Client: The target is a DUF2007 domain-containing protein from Parachlamydia acanthamoebae, possibly just one domain of it. The site spans a strand and a helix, and the binder is a nanobody.

Target sequence: MNNFVCIYRTFDIVQANLIKSHFENEDILCVLKSNDASGILPHLGFSQGGIEILIHEQHLEDGLKILQEITIKL

Starting nanobody: QVQLQESGGGLVQAGGSLRLSCKASGITLDIFAATWYRQAPGKERELVALIVGEIPIFTVDSVKGRFTISRDNVQNTVYLEMNNLKPEDTAVYYCNALFKKLKDNYWGQGTQVTVSS

How do they meet?

Consultant: Every structure and outcome here is a computed prediction, not a measurement. Numbering is sequential along each chain, with no antibody scheme.

On the target helix, the binder's CDR1 sets Phe32 against Leu67 and Gln68, while framework Leu47 meets target Leu60. Binder Ala33, Leu50 and Leu98 gather around target Leu64, and CDR3 makes backbone hydrogen bonds to target Lys65 and Gln68. CDR2 runs along the target strand from Val5 to Arg9. Each mutant of the binder is built on, and compared with, the best design so far: the baseline.

Client: What happens on changing alanine 33 to leucine?

Consultant: Ala33, in CDR1, rests against target Leu64. The mutant underperforms badly in silico, and no reliable pose emerges. Probably the space fits a methyl group but not leucine's bulk.

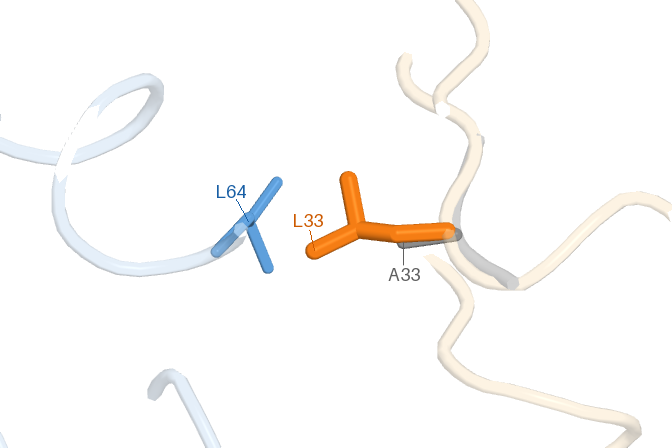
Alanine 33 to leucine is overlaid on the baseline pose near target Leu64, with the old side chain gray, the new one orange and the target blue. Here and below, any dashes link polar atoms that lie close in one sampled model; the text follows the consensus of the predictions, so the two can differ.

Client: And leucine 98 to aspartate?

Consultant: This CDR3 leucine lies against target Leu64 and Lys65. In silico, the mutant underperforms by a wide margin and cannot be placed with confidence. Aspartate could in principle pair with the lysine, but burying a charge beside leucine likely costs more.

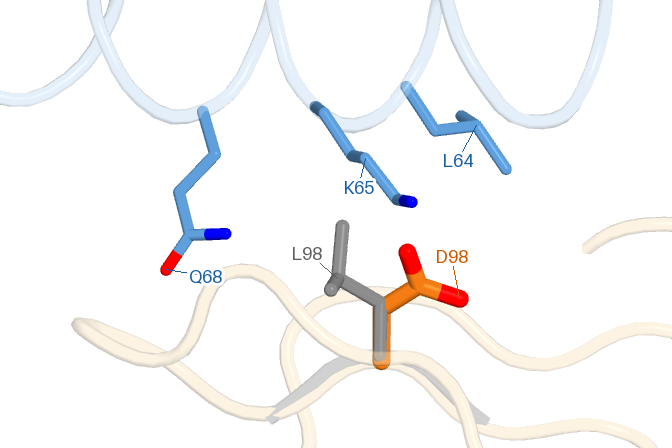
Leucine 98 to aspartate is overlaid on the baseline pose near target Leu64, Lys65 and Gln68.

Client: What about lysine 100 to valine?

Consultant: Lys100, in CDR3, only grazes target Gln68. Valine outperforms it in silico and enters the baseline. It too just brushes Gln68, but binder Leu98 now contacts that residue, and a backbone hydrogen bond to it passes from binder Lys101 to Phe99. The branched side chain may help by reshaping the loop.

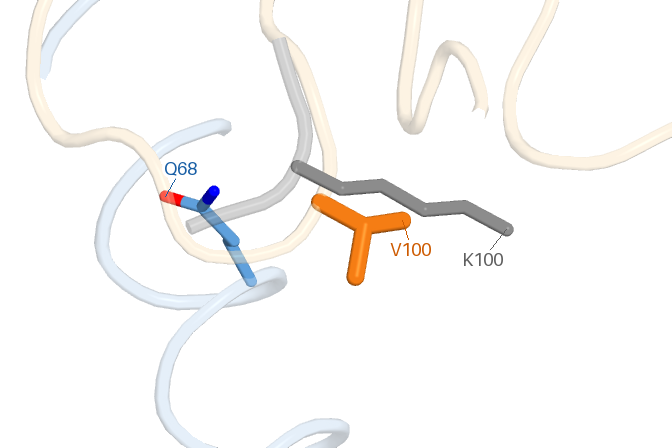
Lysine 100 to valine is shown with target Gln68.

Client: Suppose we combine isoleucine 57 to lysine, phenylalanine 58 to leucine and phenylalanine 99 to threonine?

Consultant: In CDR2, Ile57 covers target Cys6 through Arg9 and Phe58 meets target Val5; Phe99 has that backbone bond. The combination heavily underperforms in silico, leaving no dependable pose. It may disturb strand and helix contacts together, but no single mutation can be blamed.

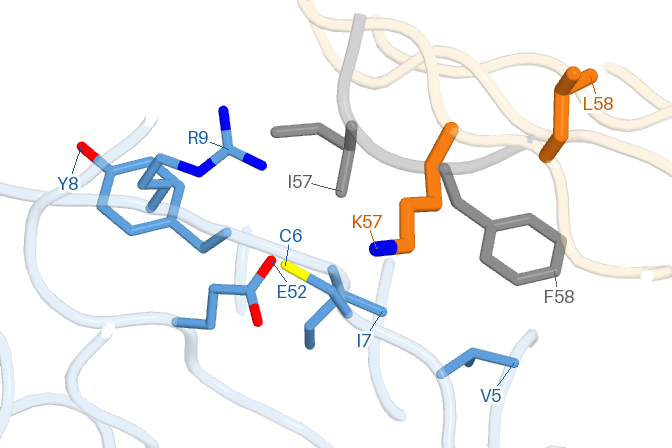
Isoleucine 57 to lysine and phenylalanine 58 to leucine appear with target Val5 through Arg9 and Glu52.

Client: How does leucine 102 to serine fare?

Consultant: Leu102, in CDR3, makes a backbone hydrogen bond to target Gln68. The result is roughly a tie in silico, so leucine stays. Serine keeps the bond, and binder Val100 adds another to the same glutamine. A main-chain contact presumably depends little on the side chain.

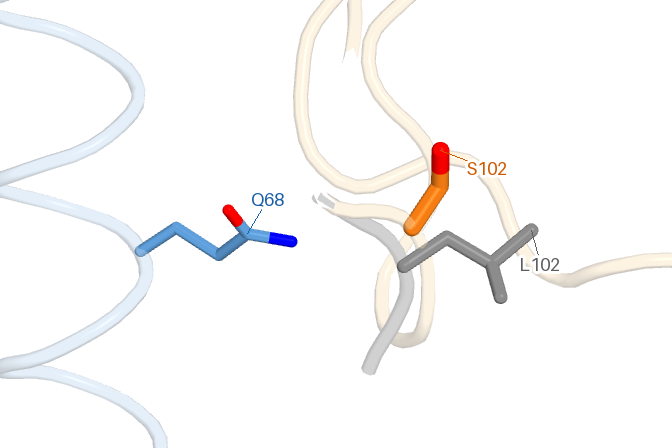
Leucine 102 to serine is shown with target Gln68.

Client: What of alanine 33 to valine, isoleucine 57 to valine and leucine 102 to threonine together?

Consultant: The originals contact the target's Leu64, strand and Gln68, respectively. This mutant underperforms severely in silico, with no trustworthy pose. Crowding at binder position 33 would fit the leucine result there, though that mutation is not isolated.

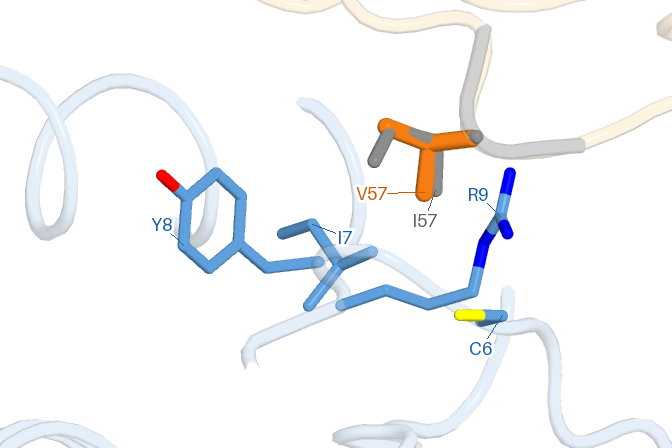
Isoleucine 57 to valine is overlaid on the baseline pose near target Cys6 through Arg9.

Client: And valine 52 to isoleucine?

Consultant: Val52, in CDR2, leans on target Tyr8. The mutant about matches the baseline in silico and is not kept. Isoleucine retains Tyr8 and reaches target Leu64, while binder Asn105 meets target Glu61. The extra carbon seems to fit, but added contact brings no clear gain.

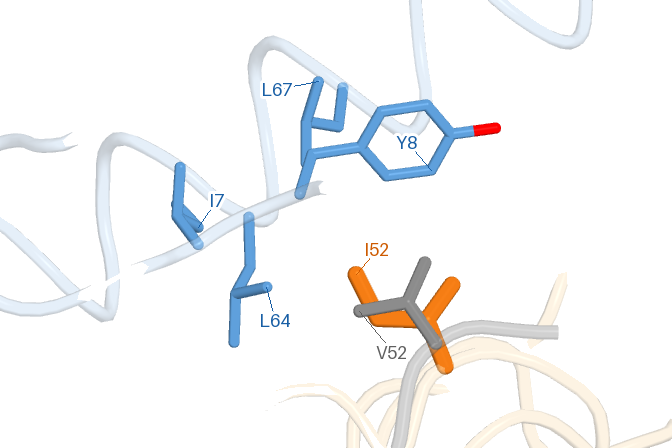
Valine 52 to isoleucine appears among target Ile7, Tyr8, Leu64 and Leu67.

Client: What does isoleucine 57 to glycine do?

Consultant: It removes the side chain lying along target Cys6 through Arg9. Performance in silico hardly changes, and Ile57 stays. Glycine has no steady contact and binder Val52 loses target Tyr8, but binder Ile55 picks up that tyrosine and binder Leu50 reaches target Leu60. The neighbours apparently compensate.

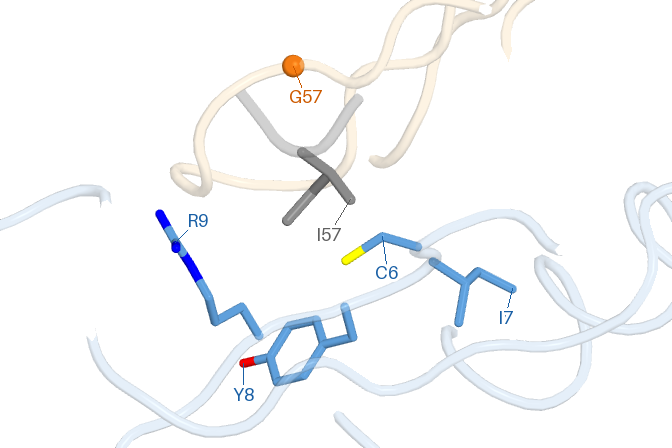
Isoleucine 57 to glycine is shown with target Cys6 through Arg9.

Client: How about valine 52 to tyrosine?

Consultant: Again the valine starts against target Tyr8. Tyrosine sharply underperforms in silico, despite touching both Tyr8 and Leu67 of the target. Those contacts do not explain the drop; perhaps a space that accepts isoleucine cannot take a rigid ring without strain.

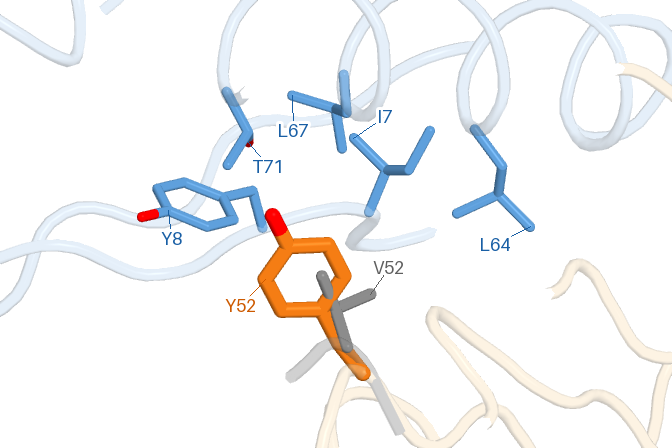
Valine 52 to tyrosine appears among target Ile7, Tyr8, Leu64, Leu67 and Thr71.

Client: What comes of isoleucine 55 to glutamine, lysine 101 to glycine and asparagine 105 to phenylalanine?

Consultant: Ile55, in CDR2, has no steady contact. In CDR3, Lys101 skims target Gln68 and Ile72, and Asn105 skims target Lys65. The trio outperforms the baseline in silico, and all three carry forward.

Phe105 lies against target Glu61, Leu64 and Lys65, Gly101 makes a backbone hydrogen bond to target Gln68, and Gln55 brushes target Arg9. Binder Leu98 and Phe99 lose their contacts with Gln68. A ring covering leucine and the carbon stems of charged residues is a plausible benefit, but the credit belongs to the set.

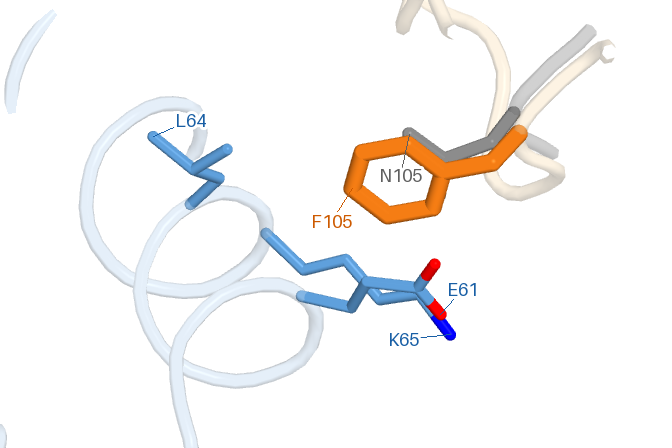
Asparagine 105 to phenylalanine is shown with target Glu61, Leu64 and Lys65.

Client: And leucine 50 to arginine, with phenylalanine 58 to tyrosine and leucine 102 to valine?

Consultant: Leu50, in CDR2, bridges target Ile7 and Leu64, Phe58 meets target Val5, and Leu102 grazes target Gln68. In silico this mutant greatly underperforms. Arg50 contacts target Leu60 instead, Tyr58 has no steady partner, and binder Leu47 and Gly101 lose contacts. Gains by binder Gln55, Leu98 and Val102 do not compensate. Putting charge into a hydrophobic patch is a likely cause, though not an isolated one.

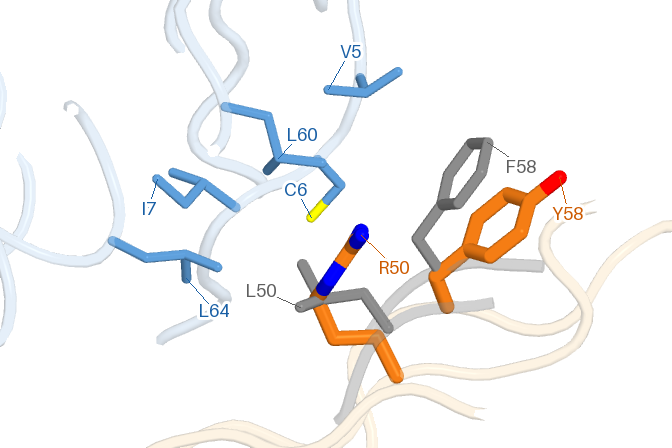
Leucine 50 to arginine and phenylalanine 58 to tyrosine appear with target Val5, Cys6, Ile7, Leu60 and Leu64.

Client: What about lysine 103 to arginine?

Consultant: Lys103, in CDR3, lightly touches target Lys65. The two come out about level in silico, so lysine remains. Arginine makes the same marginal contact with the same charge, which probably explains the tie.

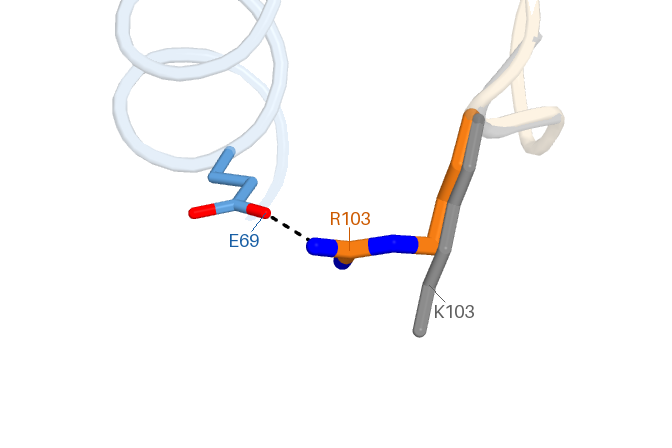
Lysine 103 to arginine is shown with target Glu69.

Client: What does isoleucine 57 to glycine do on this baseline?

Consultant: Here Ile57 covers target Cys6, Ile7 and Tyr8, with a backbone hydrogen bond to target Arg9. This time glycine outperforms it in silico and joins the baseline. Gly57 only brushes Arg9, but binder Gln55 now nestles against Tyr8 and Arg9 and hydrogen-bonds to the latter's backbone. Binder Leu50 and Val52 lose target Ile7 and Tyr8, respectively.

Glycine may let the loop bring glutamine's amide to the strand. Earlier, position 55 holds isoleucine, whose side chain cannot form that bond, so the same mutation may owe its different outcome to a neighbour.

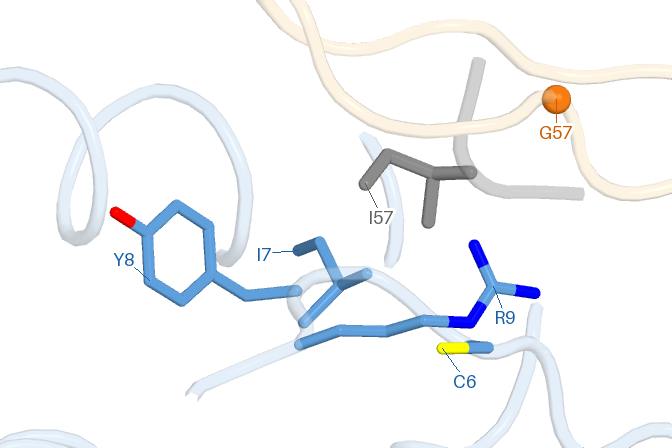
Isoleucine 57 to glycine appears beside target Cys6, Ile7, Tyr8 and Arg9.

Client: Suppose we combine glycine 53 to leucine, glutamine 55 to glutamate and phenylalanine 58 to tyrosine?

Consultant: Within CDR2, Gly53 has no steady contact, Gln55 holds target Tyr8 and Arg9, and Phe58 covers target Val5 and Cys6. The mutant underperforms in silico. Leu53 grazes Tyr8, Tyr58 keeps both partners and binder Leu50 regains target Ile7, but Glu55 loses Arg9. Glutamate cannot donate a hydrogen bond as glutamine can, which may matter, although the other mutations could contribute.

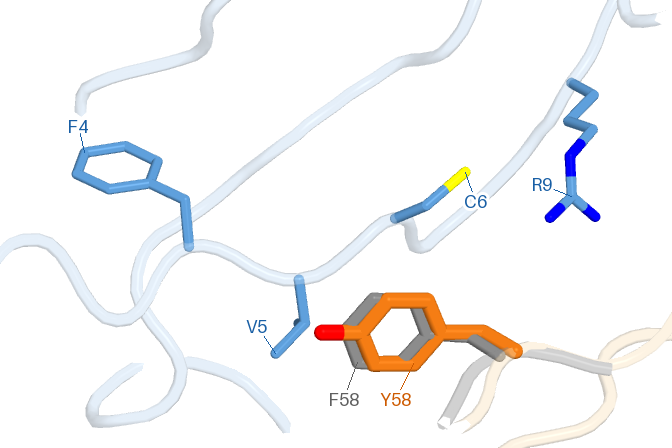
Phenylalanine 58 to tyrosine is shown with target Phe4, Val5, Cys6 and Arg9.

Client: And glycine 57 to aspartate?

Consultant: Gly57 just reaches target Arg9. Aspartate underperforms it in silico. It finds no steady partner, not even that arginine, though binder Val52 gains target Leu64. The loop may lose useful flexibility while acquiring an unpaired charge.

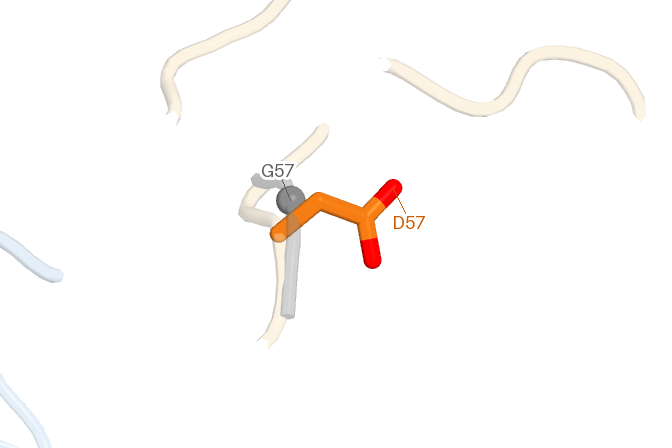
Glycine 57 to aspartate is shown, with no target residue near enough to draw.

Client: How does leucine 102 to arginine compare?

Consultant: Leu102 bonds through its backbone to target Gln68. In silico there is little difference, and the baseline stands. Arginine preserves the bond, as serine does, again suggesting that the main chain does the work.

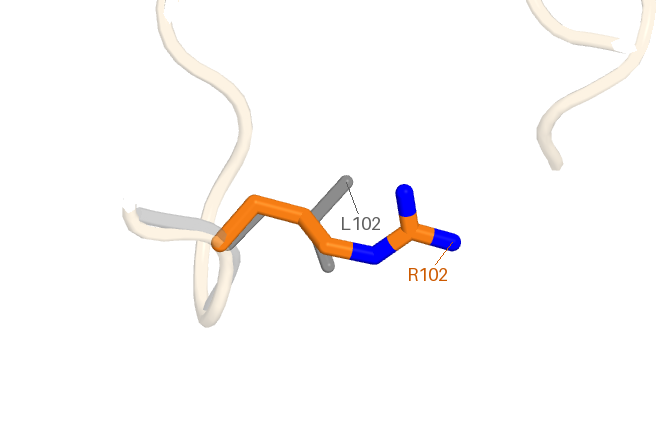
Leucine 102 to arginine is shown, with no target residue in drawing range.

Client: What about asparagine 96 to aspartate?

Consultant: Asn96, in CDR3, makes glancing contact with target Glu61. The mutant underperforms drastically in silico. Its shape is nearly unchanged, but a negative charge now sits close to the glutamate, so repulsion is the likely reason.

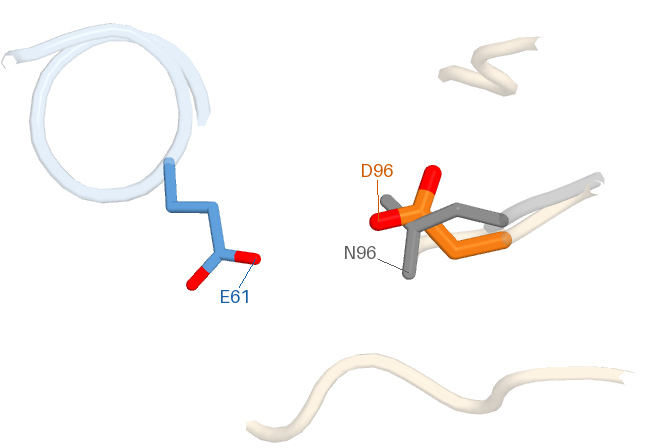
Asparagine 96 to aspartate appears beside target Glu61.

Client: And lysine 103 to arginine on the current baseline?

Consultant: Lys103 now skims target Lys65 and Glu69. The mutant again holds about even in silico and is not adopted. Arginine forms a salt bridge with Glu69, but competition from water may leave that pairing little net value.

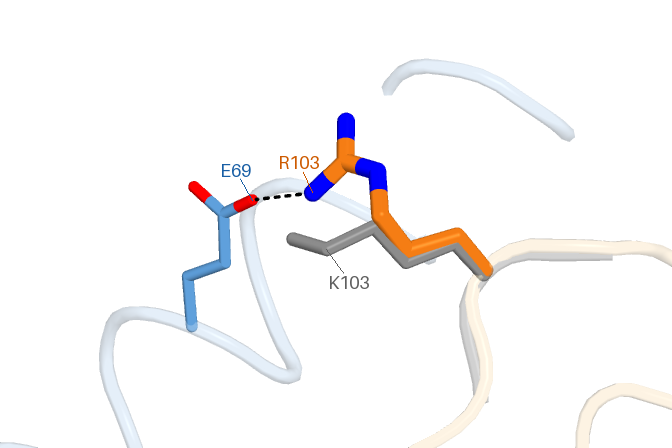
Lysine 103 to arginine appears beside target Glu69.

Client: What happens with aspartate 30 to proline?

Consultant: Asp30, in CDR1, has no steady target contact. The mutant is on a par in silico, leaving the baseline unchanged. Proline has no steady contact either, although binder Leu50 regains target Ile7. This position probably lies outside the working interface.

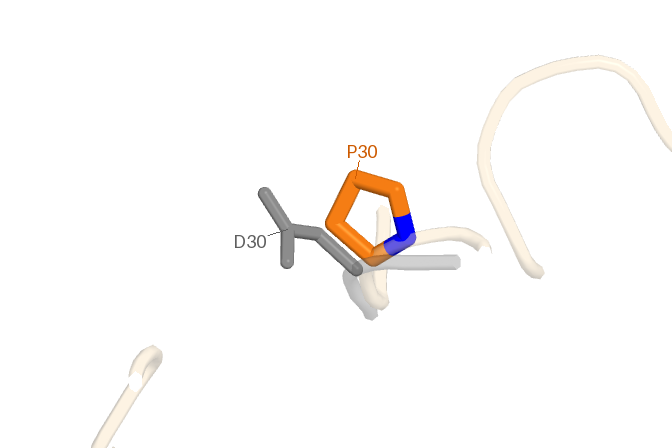
Aspartate 30 to proline is shown, with no target residue close enough to include.

Client: Which design is best overall?

Consultant: The one carrying isoleucine 55 to glutamine, isoleucine 57 to glycine, lysine 100 to valine, lysine 101 to glycine and asparagine 105 to phenylalanine. It far outperforms the start in silico, with a confidently predicted interface.

Final nanobody: QVQLQESGGGLVQAGGSLRLSCKASGITLDIFAATWYRQAPGKERELVALIVGEQPGFTVDSVKGRFTISRDNVQNTVYLEMNNLKPEDTAVYYCNALFVGLKDFYWGQGTQVTVSS

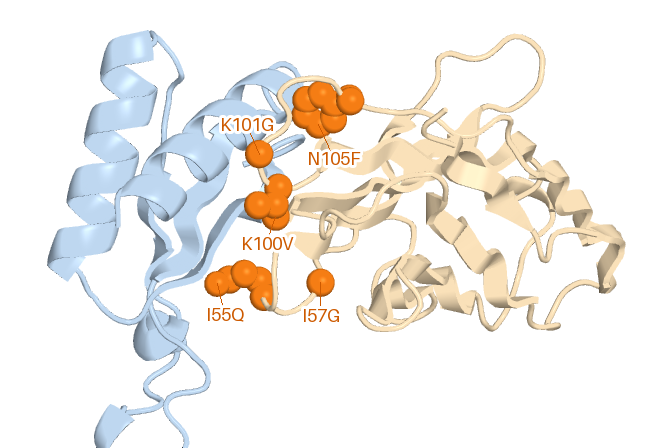
The whole final complex shows the target in pale blue, the binder in pale orange and side chains that differ from the start as orange spheres.

Client: So what does this target want from a binder?

Consultant: The predictions favor hydrophobic cover around target Leu64: a small Ala33, leucines at 50 and 98, and aromatic Phe105, flanked by binder Phe32 and Leu47. Along the target strand, they favor binder Phe58 over target Val5 and Cys6, with binder Gln55 and Pro56 hydrogen-bonding to target Arg9 and glycine at 57 alongside that glutamine. Target Gln68 is met by the backbone of binder Gly101 and Leu102; Val100 may shape that loop, while position 102 tolerates quite different side chains.

They disfavor extra bulk at binder position 33, tyrosine at 52, and aspartate at 57, at 98 or, near target Glu61, at 96. Arginine at 50 and glutamate at 55 are suspect, though seen only in combinations. Overall, the predictions reward snug nonpolar packing and hydrogen bonds involving the backbone more than added charge pairs.